The target is an NTF2 fold immunity protein domain-containing protein from Pseudomonas.

Target sequence: MAQNSKTKSGTALSEEVVERSFRDFSTALCNWELWFYKHKRAMRDVENDSSDADERAHAELLAIFSAHVTRKGRNYDKLENLVCSVHPEYEFEHNSVKLEISSQKKATVIYKKKHGLAQTYRLTFSIADNACKIQKREFQDDDKWRTTYI

Starting minibinder: GSGKIDIEVDVDEEAGTATLKATKRDLKKFFKEFPEYQTYLEKALKKEGKDSSILKEIAEAKEGLDEIVEIKLLEEYMEPILEDFEDFIRERRR

Folding the sequences together gives this model.
């Protein structure tokens, strides 16, 4: 039995691990989006330009990204322009989520957003810092996948 | 933060159209951050028989960045943009 066991990192991708990672990220981000959207609306109504809310919003989003998103490429550039909408960006509980494990260290999740452009997106998950993290997001442009922000 | 994208959308409800107005600078920044929306607008312009190449010119522009660009479409094509970016798009209706 020369090389039949997995002796590499103790963390490997499985459907359960990827599903938990996607669910946890989606929930955390949704809660952050709801809080930030309501807060921005309240600040706009009273003409308060305090940067304390922006600093908190940035710090909390950074914490969510640090836990769930790799620092590869421009993944963290989203933190430079905090944007939110009335609709959550990710919806885990929808039946249109399709998960595929390609290796012990790489998986994809395909989902269709219900609102806005109703685009189909693909998330790539990998192992980083001994955790399952999102490496990139792509949108479906006809027969091609093109990179967008996470 | 300062440097926020500033986009105005003027909806003419009687005509059923919407006109997006922004500087080249802001629209270029918008397309960099939201490339799926650039692709969407290109396809919408083509469906209306309009020149979609202006969006590529804006995305690649290095000069005239303070120039105001207007993009007019049927309101139905602008609705997803208005919904998704309610936070920073200024909407006017008539």
């Amino acid at each position: 039995m020369a090389q039949n066991s997995k002796t590499k990192s103790g963390t490997a991708l499985s459907e359960e691990v990827v599903e938990r990672s996607f669910r946890d990220f989606s929930t955390a981000l949704c809660n952050w989006e709801l809080w930030f959207y309501k807060h921005k609306r309240a600040m706009r109504d009273v003409e308060n330009d305090s940067s304390d809310a922006d600093e908190r919003a940035h710090a909390e989003l950074l914490a969510i990204f640090s836990a769930h998103v790799t620092r590869k490429g421009r993944n963290y550039d989203k933190l430079e322009n905090l944007v939110c909408s009335v609709h959550p960006e990710y919806e885990f509980e929808h039946n249109s989520v399709k998960l595929e494990i390609s290796s012990q260290k790489k998986a994809t999740v395909i989902y269709k957003k219900k609102h806005g452009l109703a685009q189909t997106y693909r998330l790539t998950f990998s192992i980083a810092d001994n955790a399952c993290k999102i490496q990139k997001r792509e949108f479906q442009d006809d027969d091609k996948w093109r990179t967008t922000y996470i | 933060g300062s440097g926020k994208i500033d986009i105005e959308v003027d909806v003419d409800e009687e005509a059923g159209t919407a006109t997006l107005k922004a500087t080249k600078r802001d629209l270029k920044k918008f397309f960099k951050e939201f490339p799926e929306y650039q692709t969407y607008l290109e396809k919408a312009l083509k469906k209306e028989g309009k020149d979609s190449s202006i969006l590529k010119e804006i995305a690649e522009a290095k000069e005239g960045l303070d120039e105001i660009v207007e993009i007019k479409l049927l309101e139905e094509y602008m609705e997803p943009i208005l919904e998704d970016f309610e936070d920073f798009i200024r909407e006017r209706r008539r």

All structures and binding outcomes here are computed predictions, not measurements.

Binder E36 hydrogen-bonds to target Y121 and T148 and rests against F139, while binder D84 grazes target C84, S85, G116 and L117. Would E36H with D84G change binding? Yes, it is predicted to be weaker. The variant cannot be placed reliably on the target, and neither replacement can be blamed alone. The starting design remains the incumbent, the best so far.

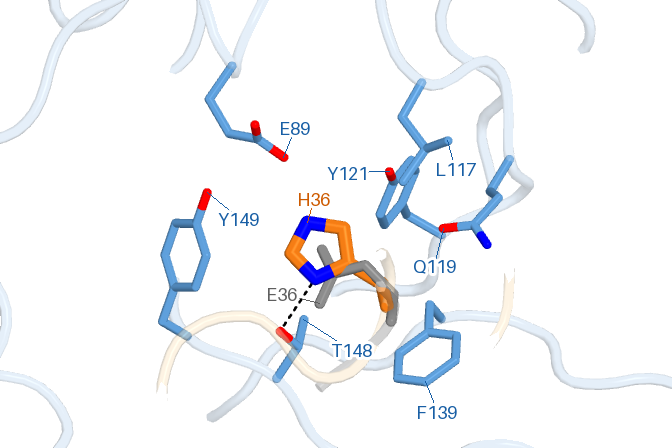
E36H, with the old side chain gray, the new one orange, and target residues including Y121, F139 and T148 blue. Each close-up shows one of several predicted models, with close polar atoms joined by dashes; the description keeps to bonds found in a majority of the models.

Binder P35, in helix 2, sits against target F139 and T148. How is binding affected by P35D? Very negatively, in the prediction. No dependable bound arrangement emerges. A charged side chain probably suits this spot less than proline's compact, nonpolar ring.

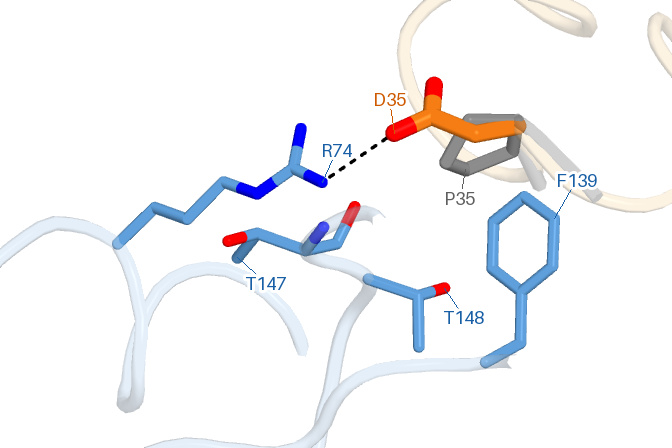
P35D beside target R74, F139, T147 and T148.

Does P35N, at that same proline, reduce affinity? Yes, predicted affinity falls sharply, and the binder's placement is again uncertain. Asparagine is neutral, so the loss of proline's shape or rigidity likely matters beyond any effect of charge.

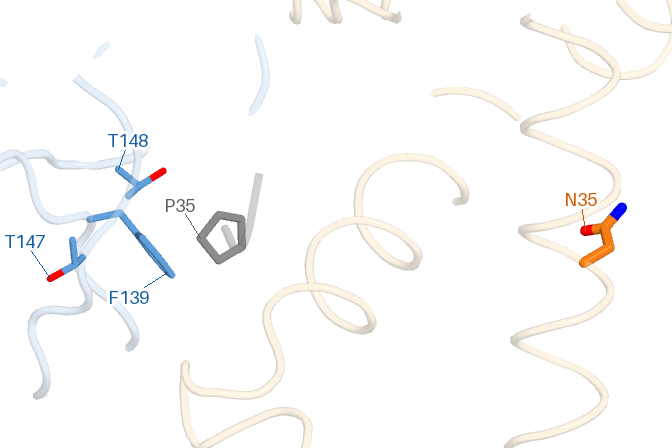
P35N laid onto the earlier design's pose, with target F139, T147 and T148.

Binder K32 lies near the similarly charged target R74, while binder T39 touches target F139 and hydrogen-bonds to R146. Does K32R with T39V make a better, worse or equivalent binder? A better one, as modelled, and both replacements enter the incumbent. R32 lies against R74 despite their charges, and V39 keeps the F139 contact without the hydrogen bond. Binder E83 and D84 also gain contacts with target H87 and G116, respectively. Improved packing may explain the gain, but the credit cannot be divided.

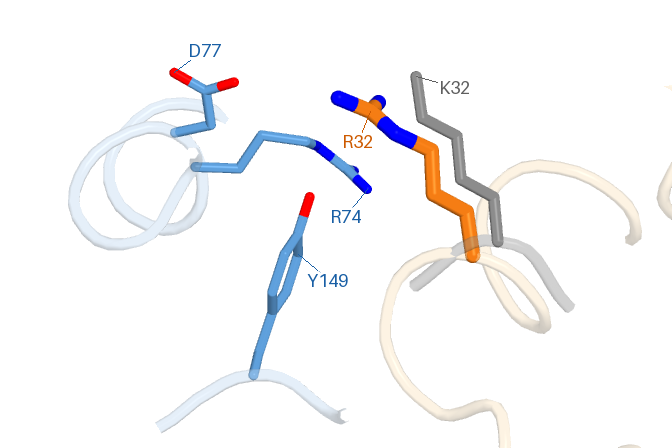
K32R near target R74, D77 and Y149.

Binder loop residue F34 leans on target V83. Does F34L weaken or strengthen binding? It weakens predicted binding. L34 finds no stable contact, and binder P80 and D84 lose contacts along target G116 and L117. The larger ring may help position the surrounding interface.

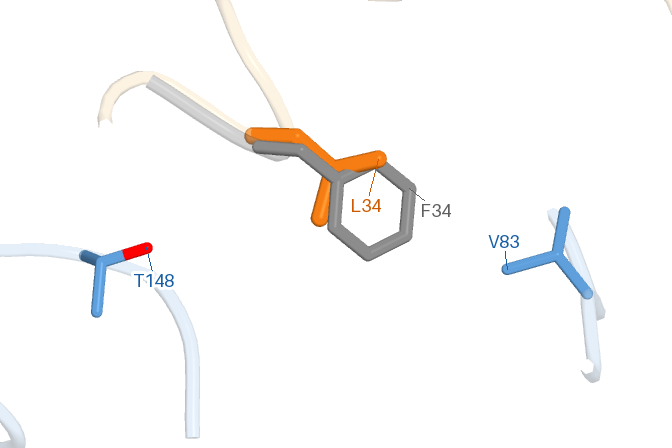
F34L with target V83 and T148.

K29, in the binder's first helix, only brushes target N81. Would K29N leave it binding any differently? Yes, more weakly, by the prediction. N29 has no consistent partner, and binder R32 and D84 lose contacts too. Lysine's faint contact does not readily explain the decline.

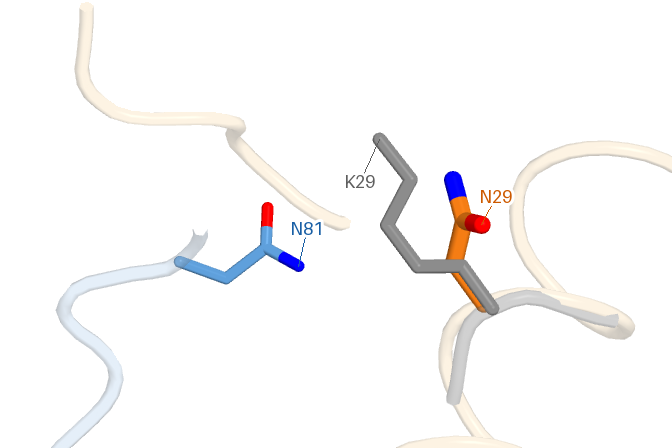
K29N beside target N81.

Binder loop residue D87 touches target Y37 and C84, forms a salt bridge with K40 and makes a backbone hydrogen bond to R44. How is binding affected by D87E? Negatively, as computed. E87 merely skims target V83 and C84, and binder D84 loses contacts as well. The charge is unchanged, so the extra length probably spoils the fit.

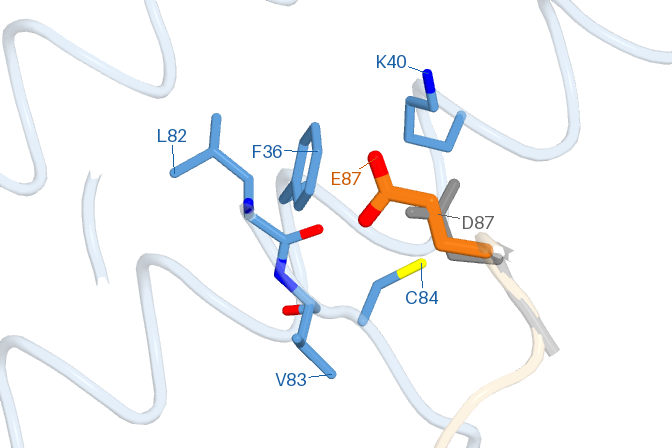
D87E with the old binder laid onto the new pose, near target K40, V83 and C84.

Does P35E, replacing the binder proline that meets target F139 and T148, reduce affinity? Yes, modelled affinity drops steeply. E35 forms a salt bridge with target R74, but proline's packing disappears, along with contacts from binder R32, P80 and E83. The charge pair apparently cannot make up for the ring.

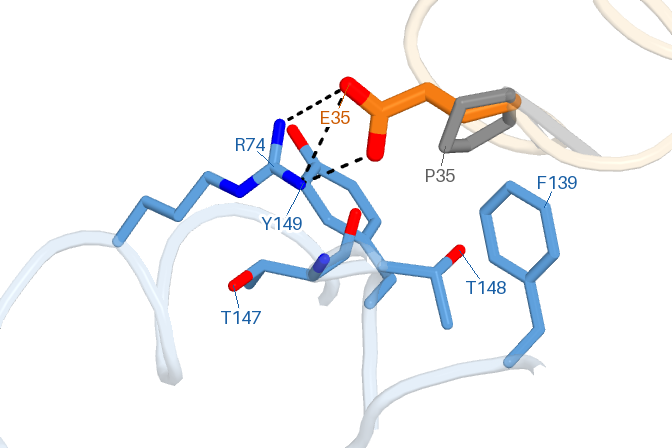
P35E among target R74, F139, T148 and Y149.

F88, in a binder loop, rests on target V83. Is the F88Y variant better, worse or equivalent? It is predicted to be worse. Y88 still meets V83, but binder F34 loses that contact and binder P80 loses target G116. The added hydroxyl may unsettle the packing indirectly.

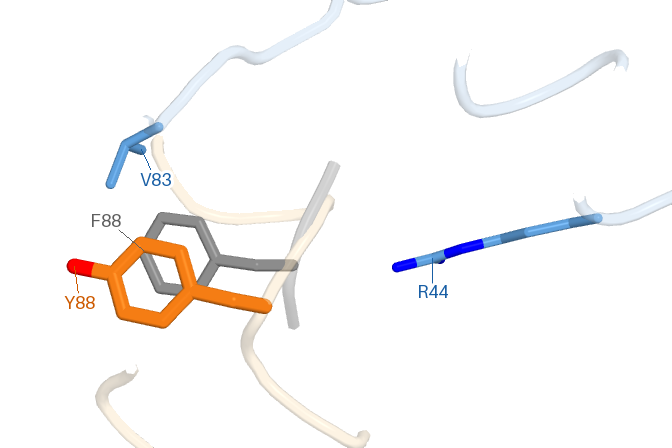
F88Y near target R44 and V83.

Binder P80, in helix 4, lies against target G116 and L117. Does P80D weaken or strengthen binding? It greatly weakens predicted binding. D80 hardly reaches either residue, and binder D84 loses its hold on them too. A carboxylate is probably a poor partner for this nonpolar stretch of loop.

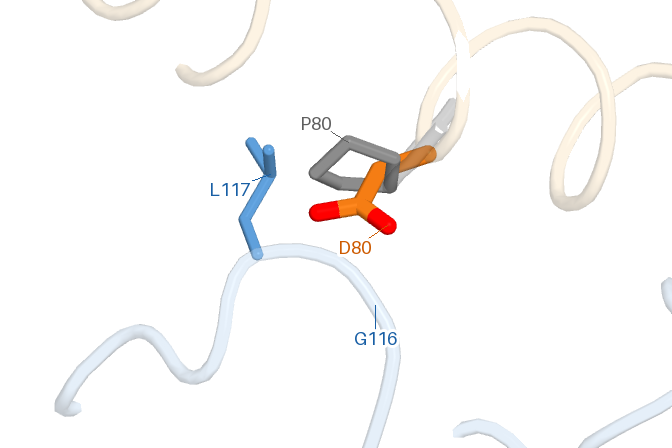
P80D beside target G116 and L117.

Binder E33, in helix 1, hydrogen-bonds to target N81 and touches both it and Y149. Would E33F alter binding? Yes, it is expected to be stronger, and this variant becomes the incumbent. F33 settles against target D77, K78 and Y149, although binder R32 stops packing against target R74. Removing a negative charge near D77 while still reaching Y149 may be what helps.

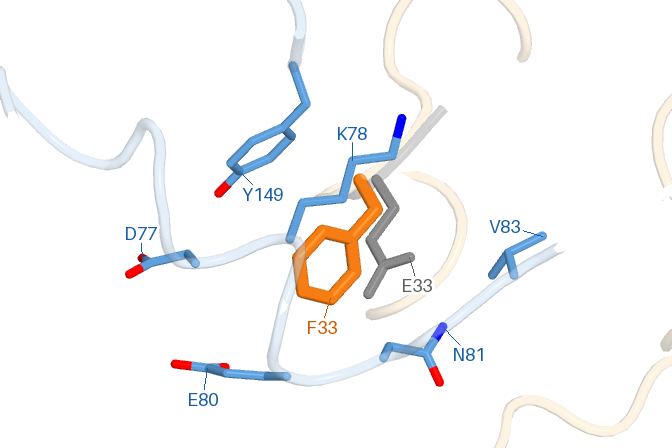
E33F among target D77, K78, N81 and Y149.

Binder V39, in helix 2, contacts target F139. How is binding affected by V39L? Negatively, in the model. L39 touches target D141 as well as F139, but binder E36, E83 and D84 each lose an interaction. The longer side chain may nudge the binder out of its close fit.

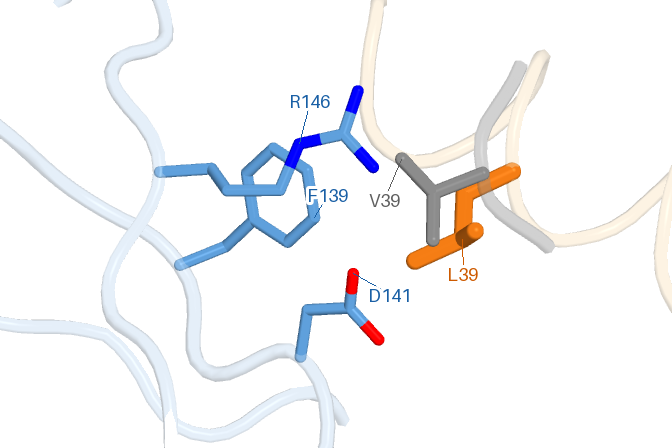
V39L with target F139, D141 and R146.

Binder loop residue F85 makes only glancing contact with target S85. Does F85G reduce affinity? No, predicted affinity rises, and the replacement joins the incumbent. G85 and binder D87 form backbone-to-backbone hydrogen bonds with target V86 and C84, respectively. Glycine's small size and flexibility probably let the loops pair. That seems to outweigh contacts lost by binder F34, E83 and D84, and the approach of binder E86 to the likewise negative target E89.

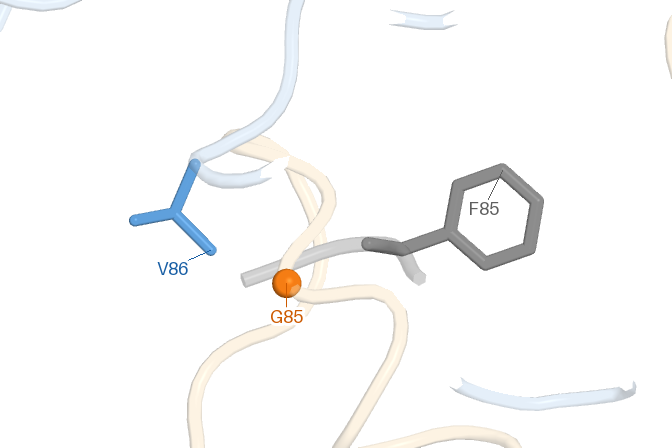
F85G with the old binder laid onto the new pose, beside target V86.

Binder Y40, in helix 2, presses against target L117. Does Y40M give a better, worse or equivalent binder? A worse one, by the prediction. M40 still touches L117, so the contacts offer little explanation, though binder K4 now approaches the similarly charged target K40.

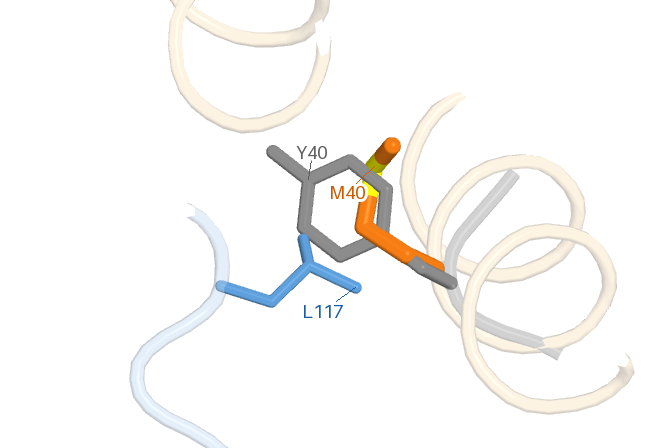
Y40M next to target L117.

Binder F33 now touches target K78, N81 and Y149, while binder E83, in helix 4, rests on target G116 and hydrogen-bonds to its backbone. Does F33Q with E83D weaken or strengthen binding? Neither; predicted binding is about steady, and the incumbent stays. Q33 retains only Y149, and D83 keeps the hydrogen bond. New contacts from binder F34, E36 and D84 may offset the lost packing.

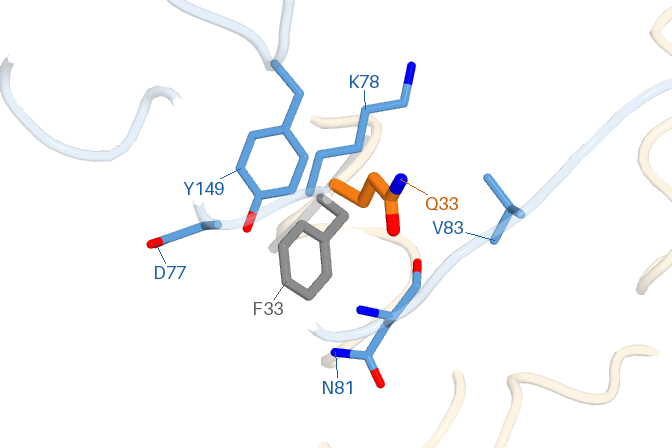
F33Q near target K78, N81 and Y149.

Would E83D alone, at the binder's contact with target G116, change binding? No, the prediction is essentially the same, and the incumbent is kept. D83 preserves both the packing and the hydrogen bond, so the shorter acid appears sufficient. This suggests that F33Q is also roughly neutral.

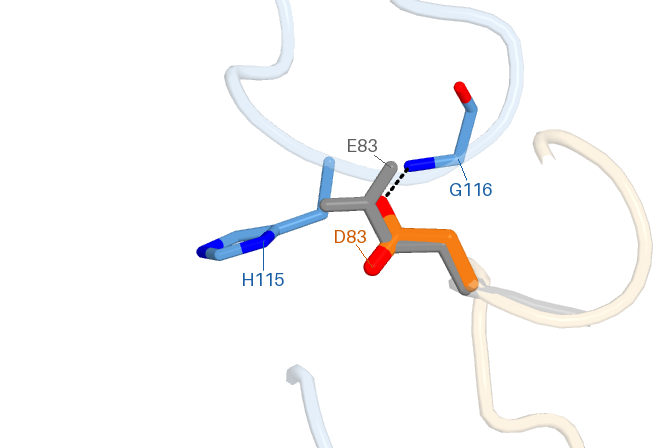
E83D beside target H115 and G116.

Binder F33 meets target K78, N81 and Y149, and binder P35 meets target F139 and T148. How is binding affected by F33V with P35E? Very negatively, as computed. The binder shifts, V33 makes only faint contacts, E35 pairs with target R74, and binder E83 lets go of target G116. P35E is very damaging alone and could account for this, leaving valine's effect unknown.

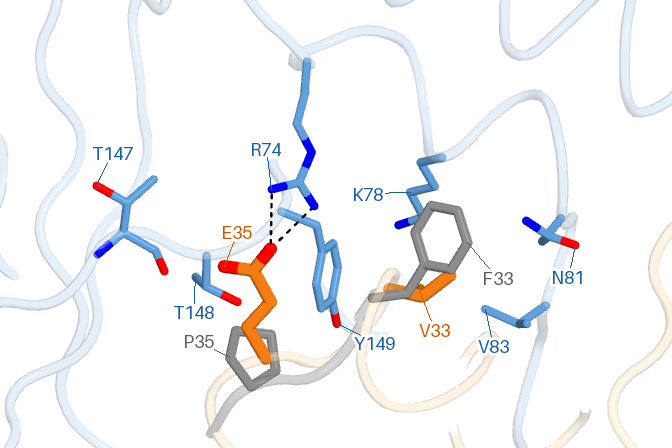
P35E and F33V among target R74, K78, N81, T148 and Y149.

Does F33N, replacing the binder ring that lies against target K78, N81 and Y149, reduce affinity? Yes, predicted affinity decreases. N33 touches Y149 and hydrogen-bonds to it and to target R74, but loses K78 and N81. Since glutamine seems tolerated, shorter reach is a likelier cause than polarity.

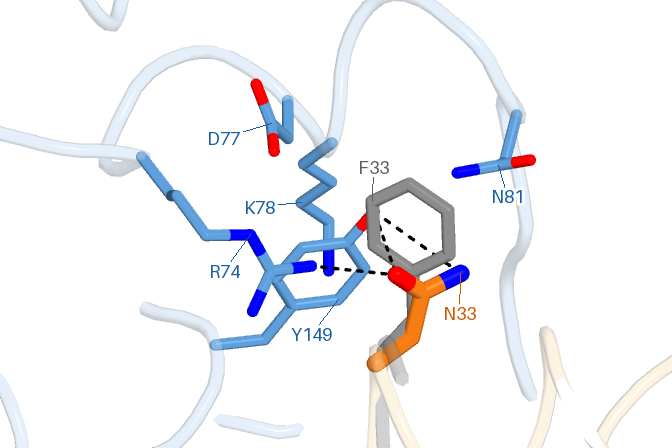
F33N with target R74, K78, N81 and Y149.

The best design overall carries K32R, E33F, T39V and F85G. It is predicted to bind far better than the start, with a confidently modelled interface.

Final sequence: GSGKIDIEVDVDEEAGTATLKATKRDLKKFFRFFPEYQVYLEKALKKEGKDSSILKEIAEAKEGLDEIVEIKLLEEYMEPILEDGEDFIRERRR

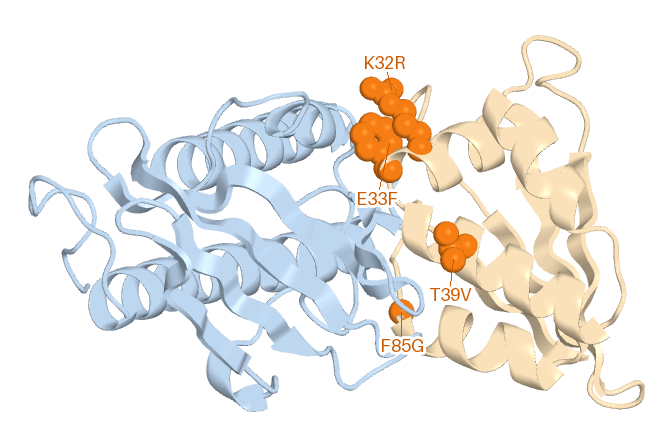
The final complex, with the target pale blue, the binder pale orange, and side chains that differ from the start as orange spheres.

For this target, the predictions favor compact, nonpolar contacts from binder P35 against target F139 and T148, and from binder P80 against target G116 and L117. Polar or acidic replacements of these prolines bring the largest losses. In the binder's second helix, they prefer valine to leucine at 39 and tyrosine to methionine at 40. That helix also supplies hydrogen bonds from E36 to target Y121 and T148, and salt bridges from K43 to target D141 and D142, though no variant isolates either residue.

At binder position 33, the predictions favor an uncharged side chain with enough reach, such as phenylalanine or probably glutamine. Nearby they support keeping K29 and F34, while R32 has support only together with V39. Either acid serves at binder position 83. In the binder loop that follows, they favor glycine at 85 for backbone pairing, a short acid at 87 facing target K40, and phenylalanine at 88 against target V83. They argue against lengthening side chains that already fit, and against trading close packing for a new salt bridge or hydrogen bond.